User: The target is a 2'-5' RNA ligase family protein from Nocardioides, and the binder is a 71-residue minibinder.

Target sequence: MAVVTRMHSIELLPDAAGHDLVRADWTALTDAGLPSLADNTNASNAPHVTVVGAPSITAEHERLAVDLVAPMLPLTARVSGLGVLEGKRGRRALARLVEAPDPFVEAVLRLREAVGDRRYGGWLPHLSASLRLRPEQLGPALDALPDLEDATVTFTVLRRWDPEAGETRDLWSAPAR

Starting design: MSKFTFYFVKRGKNGKRRIFQITYDSETDVATVKNVSSGKTKTFDVKDAKDINEAIRIIVDLLDNGVIDLE

Here is the predicted structure of the unmutated complex.
């Protein structure tokens, strides 16, 4: 029996326009009868990009994240395509891929190294729409999604997710647009 | 683990979806891109990229600008 390790994370949340962009993806999948992140009814469920995830995140890690990342918020990044990522148990994750500016990526990579998050061979920032599509559902999911034209998203909040406490906590908030 | 493979989907200028399989090797800084429809591949030395995100951006720009053609 595998031990289930809960993943703590530090996340970027978009402003209202970016939130609505990603929620449209969720809604499109749900309306097509497909799994989407809208299925998660937890009050903390929100569109986000994971900056770093690990089995534990300490107060020192949180301070480092604020020191390295918060000065660069609000952050405007390009969203230019979809990624189909390998999920658990043969399922597929579907997400919009984010292209962050080089200085921001450098800051995130330093944080990920300090925390020990080695996933993706670096950092693959993405805004998930679904985490558990079956392979045969990929075609229908791609057909259901809204326009895939390039867009920009502005991130304004750096947030801590603690799955063991079931809580989120804003580490830093930039002024809303 | 030094290699990461995923599928990247983007609309072409004609409005049709293009699907690419991308494999990135962080130890060698090499990325391989395959157009799923044509089967054509190209390998990139992305040693100047800081990580997979920048490597993808470089590859996507080259595809969008027509510098490489996997159709």
């Amino acid at each position: 029996m595998a031990v289930v390790t809960r993943m703590h994370s530090i996340e970027l949340l978009p402003d209202a326009a970016g939130h609505d962009l990603v929620r449209a993806d969720w809604t499109a999948l749900t309306d097509a009868g497909l799994p989407s992140l809208a299925d998660n009814t937890n009050a903390s469920n929100a569109p986000h990009v994971t900056v770093v995830g690990a089995p534990s995140i300490t107060a020192e890690h949180e301070r480092l994240a604020v020191d390295l990342v918060a000065p660069m918020l609000p952050l405007t990044a390009r969203v230019s395509g979809l990624g189909v990522l390998e999920g658990k148990r043969g399922r597929r994750a579907l997400a919009r891929l984010v292209e962050a500016p080089d200085p921001f990526v450098e800051a995130v990579l330093r944080l990920r190294e300090a925390v020990g998050d080695r996933r993706y061979g670096g950092w693959l920032p993405h805004l998930s729409a679904s985490l558990r599509l079956r392979p045969e559902q990929l075609g229908p999911a791609l057909d259901a999604l809204p326009d895939l034209e390039d867009a920009t998203v502005t991130f304004t909040v750096l947030r801590r997710w603690d799955p063991e406490a079931g809580e989120t906590r804003d580490l830093w908030s930039a002024p809303a647009r | 683990m030094s290699k990461f493979t995923f599928y990247f989907v983007k609309r072409g200028k004609n409005g049709k979806r293009r699907i690419f399989q991308i494999t990135y090797d962080s130890e060698t800084d090499v990325a391989t891109v395959k157009n799923v429809s044509s089967g054509k591949t190209k390998t990139f030395d992305v040693k100047d990229a800081k990580d997979i995100n920048e490597a993808i951006r470089i590859i996507v720009d080259l595809l969008d600008n027509g510098v490489i053609d996997l159709e």

How does the binder sit?

Expert: All structures and outcomes here are computed, not measured. The binder's first strand pairs with the target's, with backbone hydrogen bonds from Tyr7 to target Val84 and from Val9 to Leu82. Binder Arg11 and Arg17 form salt bridges with target Asp147 and Asp143, and the binder's helix lies near target Glu99, Asp102 and Tyr120. This design is our initial reference.

User: Binder Phe8 packs against target Gly81 and Leu97. Is the F8Y design a stronger binder?

Expert: No, it is predicted to be weaker, and it has no reliable pose. The added hydroxyl may be hard to accommodate against this nonpolar patch.

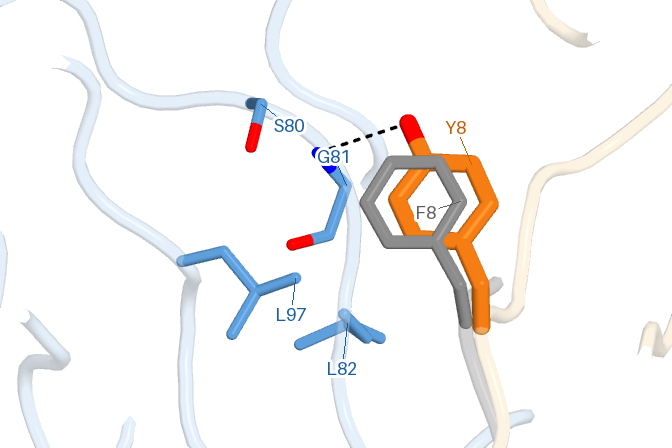
F8Y near target Gly81 and Leu97, with the old side chain gray, the new one orange and target residues blue. These views use one predicted model apiece and draw its polar contacts as dashes; only those that persist from model to model count as bonds in the text.

User: Binder Arg57 touches target Glu99, hydrogen-bonds to the Ala100 backbone and pairs with Asp102, while Asp61 has no steady partner. Is R57Y/D61E an upgrade or a downgrade?

Expert: A predicted downgrade, with no dependable placement. Removing a positive charge beside acidic residues is a plausible cause, though the substitutions cannot be separated.

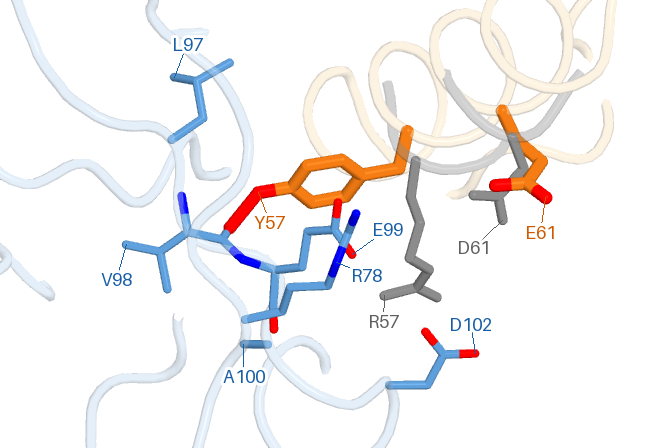
R57Y/D61E near target Glu99, Ala100 and Asp102.

User: Binder Ile52 rests on target Tyr120, and Phe8 on Gly81 and Leu97. How does F8Y/I52S affect recognition?

Expert: Predicted recognition suffers, and the pose is uncertain. Serine offers less hydrophobic surface, but F8Y is unfavorable alone, so the effect of I52S is unknown.

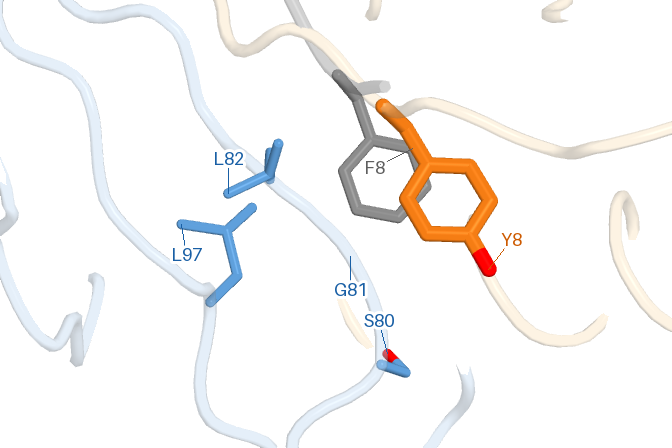
F8Y laid onto the earlier pose, near target Gly81 and Leu97.

User: Binder Tyr7 bonds to and packs on target Val84, Arg11 lies against Asp147 in a salt bridge, and Asp61 is unpartnered. Which ranks higher, Y7L/R11K/D61R or the reference?

Expert: The variant appears far stronger in the prediction and becomes the reference. Leu7 keeps the backbone bond and packing with Val84, Lys11 keeps the salt bridge, and Arg61 has no steady contact. These contacts do not explain the gain. Added positive charge may suit the acidic surface, but no single substitution can be credited.

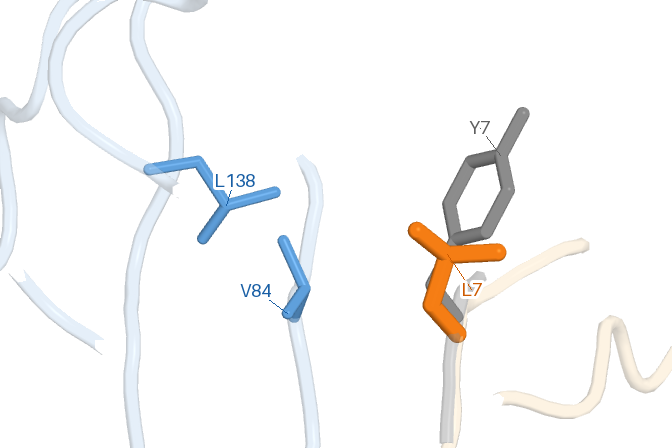
Y7L beside target Val84 and Leu138.

User: Binder Lys50 forms a salt bridge with target Glu106. Would K50N be worth keeping?

Expert: Not especially; predicted binding barely changes, so the reference stays. Asn50 has no lasting contact, suggesting that this loop's salt bridge contributes little.

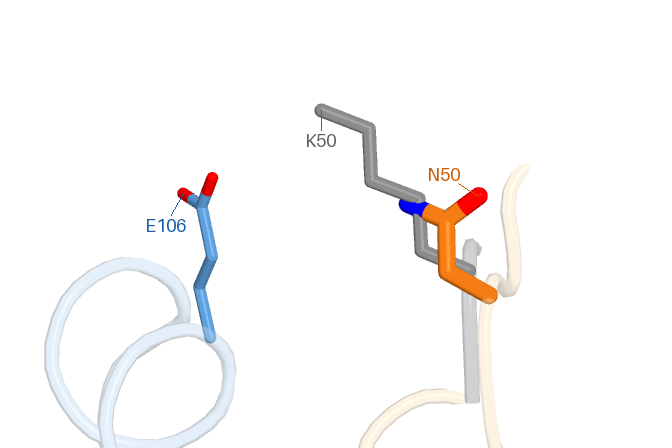
K50N beside target Glu106.

User: Binder Phe4 packs against target Leu85, Tyr120 and Leu124. How would F4M change engagement?

Expert: It leaves modelled engagement about the same and is not kept. Met4 touches only Tyr120, so the ring's contacts with the leucines seem dispensable.

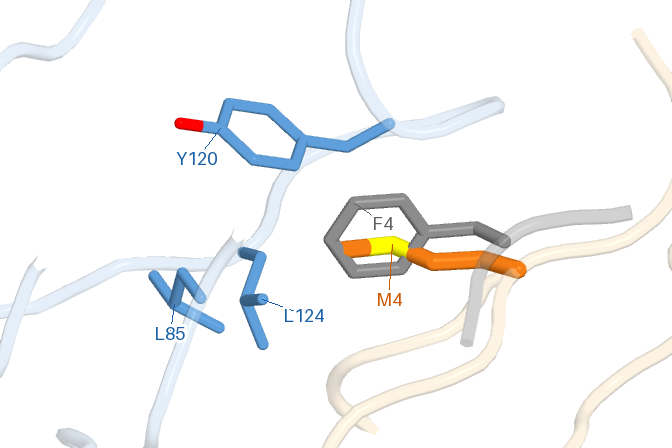
F4M near target Leu85, Tyr120 and Leu124.

User: Binder Leu7 pairs with target Val84. Asn53 bonds to the Val98 backbone and touches Val105 and Pro125, while Arg57 engages Glu99, Ala100 and Asp102. Is L7Y/N53D/R57Q stronger?

Expert: No, it is predicted to be far weaker, with no trustworthy pose. The helix gains a negative charge and loses a positive one near target acids, which could be costly. The return to Tyr7 may also contribute.

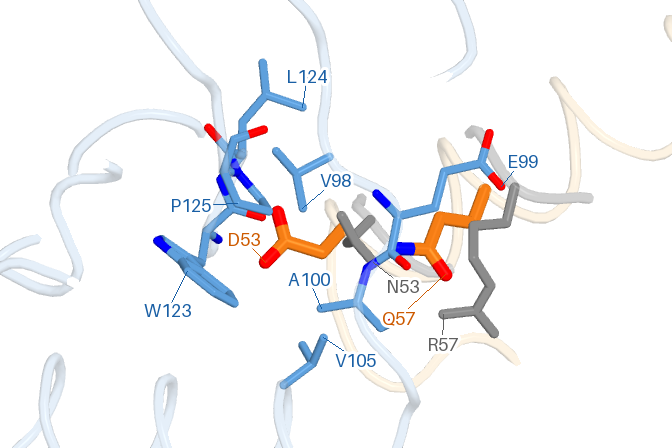
N53D/R57Q laid onto the earlier pose, near target Val98, Glu99, Ala100 and Pro125.

User: Binder Phe4 contacts target Leu85, Tyr120 and Leu124, and Arg61 has no regular partner. Is F4Y/R61P an upgrade or a downgrade?

Expert: Neither; it is a predicted sideways move, and the reference stands. Tyr4 retains only Tyr120, and Pro61 makes no steady contact. Binder Ile52 gains a backbone bond with target Gly121, while Lys10 loses its links to Ser80 and Asp150, and Arg57 its packing on Glu99. Proline usually strains a helix, yet the pair is tolerated, which suggests Arg61's charge is not essential in this pose.

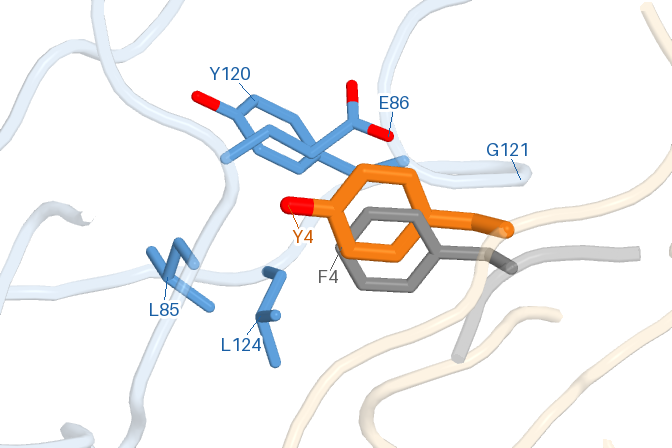
F4Y near target Leu85, Tyr120 and Leu124.

User: Binder Asn53 meets target Val98, Val105 and Pro125, Arg57 meets Glu99, Ala100 and Asp102, and Arg61 is free. What does N53F/R57N/R61H do to recognition?

Expert: Predicted recognition suffers greatly. The pose shifts, with Phe53 lying on target Tyr120, Gly122, Trp123 and Leu124. Asn57 only grazes Trp123 and Leu124, and His61 finds no partner. The new aromatic packing probably cannot replace the helix's former polar contacts.

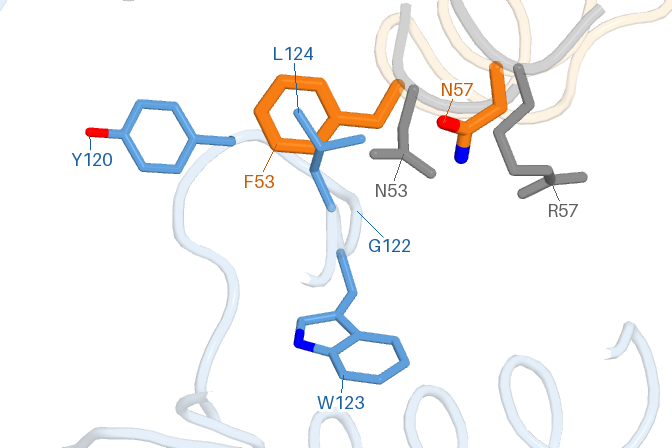
N53F/R57N near target Tyr120, Gly122, Trp123 and Leu124, with the old binder laid onto the new pose.

User: Binder Phe8 sits on target Gly81 and Leu97, Lys11 pairs with Asp147, and Tyr24 brushes Gly121. How does F8Q/K11E/Y24H rank against the reference?

Expert: The reference is predicted to bind far more strongly. Gln8 touches only Leu97, Glu11 puts a negative charge beside Asp147, and His24 loses contact. Binder Arg17 also loses its salt bridge with target Asp143. Repulsion and a more polar position 8 are both plausible causes.

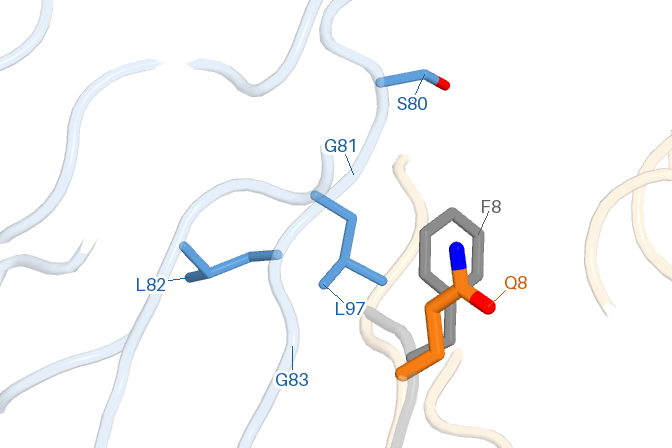
F8Q near target Gly81 and Leu97.

User: Binder Leu7 holds target Val84, and Arg57 reaches Glu99, Ala100 and Asp102. Would L7I/R57S be worth keeping?

Expert: No, predicted binding declines sharply. Ile7 preserves the Val84 contacts, whereas Ser57 makes no steady ones. That points toward the loss of arginine's reach and charge, although isoleucine's different branching could matter too.

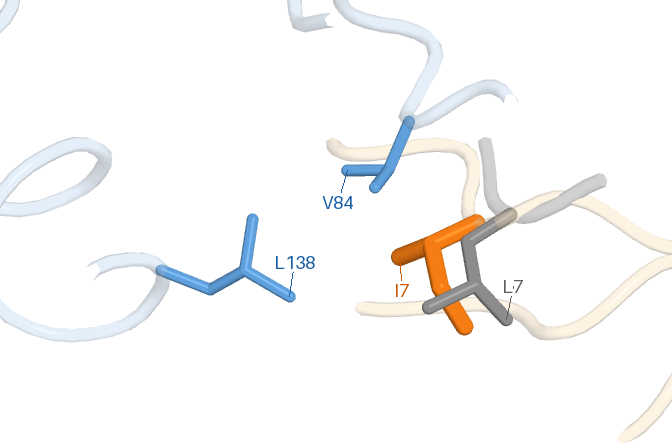
L7I beside target Val84 and Leu138.

User: Binder Ser26, in a loop, just skims target Gly121. How would S26A change engagement?

Expert: Predicted engagement is essentially unchanged, and Ser26 stays. Ala26 has no steady contact, so that glancing touch probably matters little.

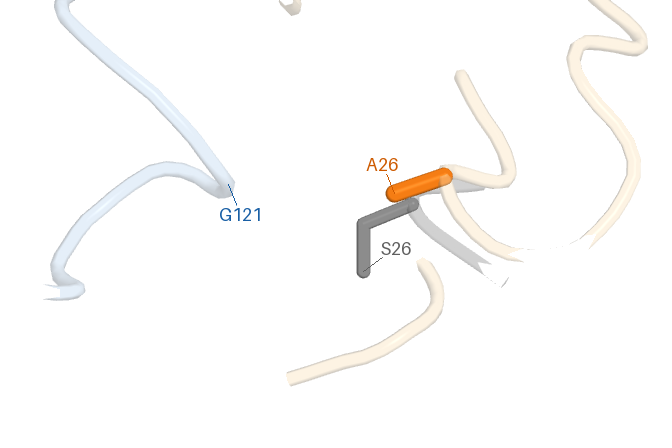
S26A near target Gly121.

User: Binder Lys10 bonds to the backbone of target Ser80 and pairs with Asp150, but lies near the positive Arg78. Is K10V stronger?

Expert: No, it is expected to bind about as well and is not carried forward. Valine gives up those interactions, and the binder's Phe8 and Arg57 lose contacts with Gly81 and Ala100, respectively. Relief from repulsion may offset the losses.

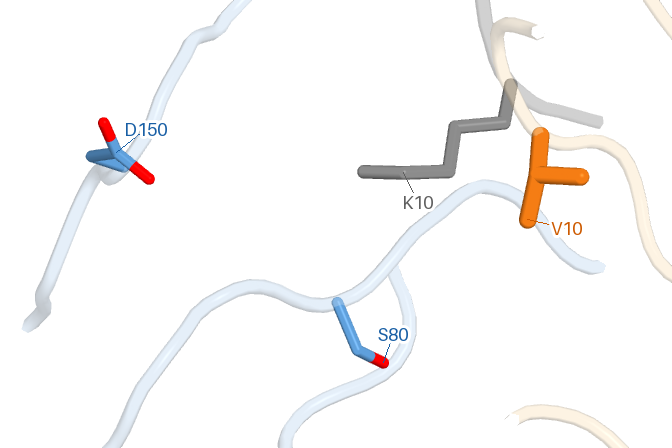
K10V near target Ser80 and Asp150.

User: Binder Asp64, on the helix, forms a salt bridge with target Arg78. Is D64N an upgrade or a downgrade?

Expert: A large predicted upgrade, and it becomes the reference. The pose shifts: Asn64 bonds through its backbone to Arg78, and both touches and hydrogen-bonds to target Glu99. Binder Phe6 gains packing on Gly83, Phe8 on Leu82, and Lys11 bonds to the Leu142 backbone, while Phe4 leaves Tyr120 and Leu124. A neutral amide can donate a hydrogen bond to a carboxylate that aspartate would repel, which may let the helix settle differently.

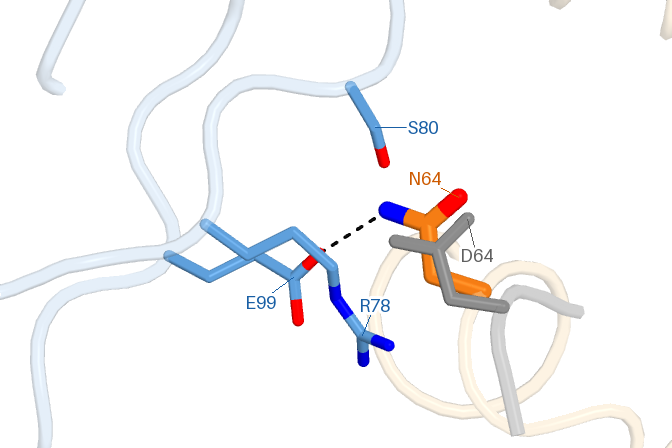
D64N near target Arg78, Ser80 and Glu99, with the old binder laid onto the new pose.

User: Binder Phe6 now packs on target Gly83, Leu85, Leu97 and Leu124, and Ile56 on Leu124. How does F6L/I56F affect recognition?

Expert: Predicted recognition improves, making this the reference. Leu6 keeps only Leu124, which Phe56 merely grazes, so direct packing does not explain it. Elsewhere, binder Lys10 gains hydrogen bonds to target Ser80 and Asn53 a backbone bond with Gly121, though Asn64 stops packing on Glu99. Shrinking one side chain while enlarging the other may adjust how strand and helix sit.

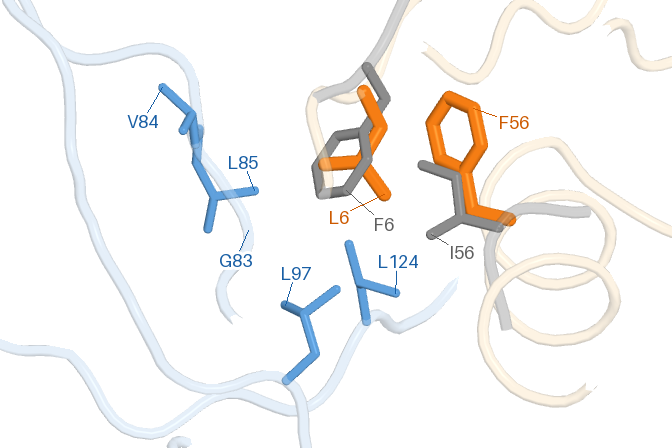
F6L/I56F near target Gly83, Leu85, Leu97 and Leu124.

User: Binder Leu6 touches target Leu124, Leu7 pairs with Val84, and Arg61 now forms salt bridges with Glu99 and Asp102. Which ranks higher, L6V/L7K/R61K or the reference?

Expert: The reference, by a wide predicted margin. Val6 touches Leu85 instead, Lys7 keeps the Val84 contacts, and Lys61 scarcely reaches Glu99. Binder Arg57 picks up Asp102, but Lys11 loses its bonds to the backbones of Leu142 and Asp143. Lysine may span the acidic pair less well than arginine, and a charge beside Val84 may be unwelcome; neither effect is isolated.

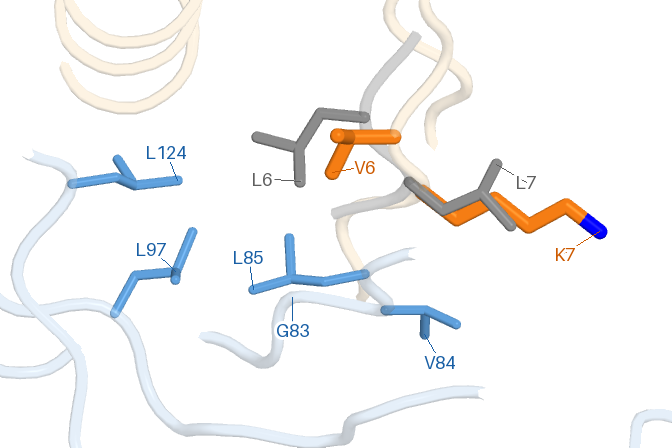
L7K/L6V near target Val84, Leu85 and Leu124.

User: Which design is best overall, and what does this target want?

Expert: The best carries F6L/Y7L/R11K/I56F/D61R/D64N. It is predicted to bind far better than the start, with a confidently modelled interface.

Final design: MSKFTLLFVKKGKNGKRRIFQITYDSETDVATVKNVSSGKTKTFDVKDAKDINEAFRIIVRLLNNGVIDLE

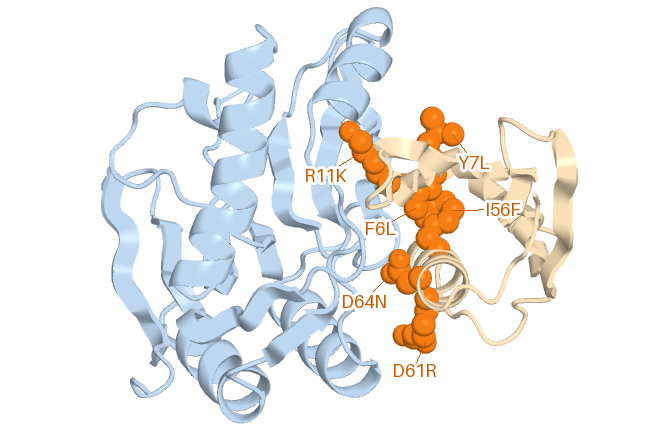
The whole final complex, with the target pale blue, the binder pale orange and side chains that differ from the start as orange spheres.

The predictions favor a binder strand paired with target Leu82 and Val84, carrying leucine at 7, phenylalanine at 8 against Gly81, Leu82 and Leu97, and valine at 9 against Leu142. Beyond it, binder Lys11 bonds to the backbones of target Leu142, Asp143, Leu145 and Leu148, and Arg17 pairs with Asp143.

On the helix, they favor Asn53 against the target's Tyr120 to Leu124 loop, Arg57 reaching Val105 and the Trp123 backbone, Arg61 bridging Glu99 and Asp102, and neutral Asn64 among Arg78, Ser80 and Glu99. Leu6 and Phe56 are favored as a pair. Of the retained substitutions, only D64N is supported on its own.

Binder positions 4, 10, 26 and 50 look tolerant, at least before D64N shifts the pose. The predictions argue against tyrosine at 8 and aspartate at 64. With less certainty, because the substitutions come in groups, they also discourage glutamine at 8, acids at 11 or 53, lysine at 7, and replacing Arg57.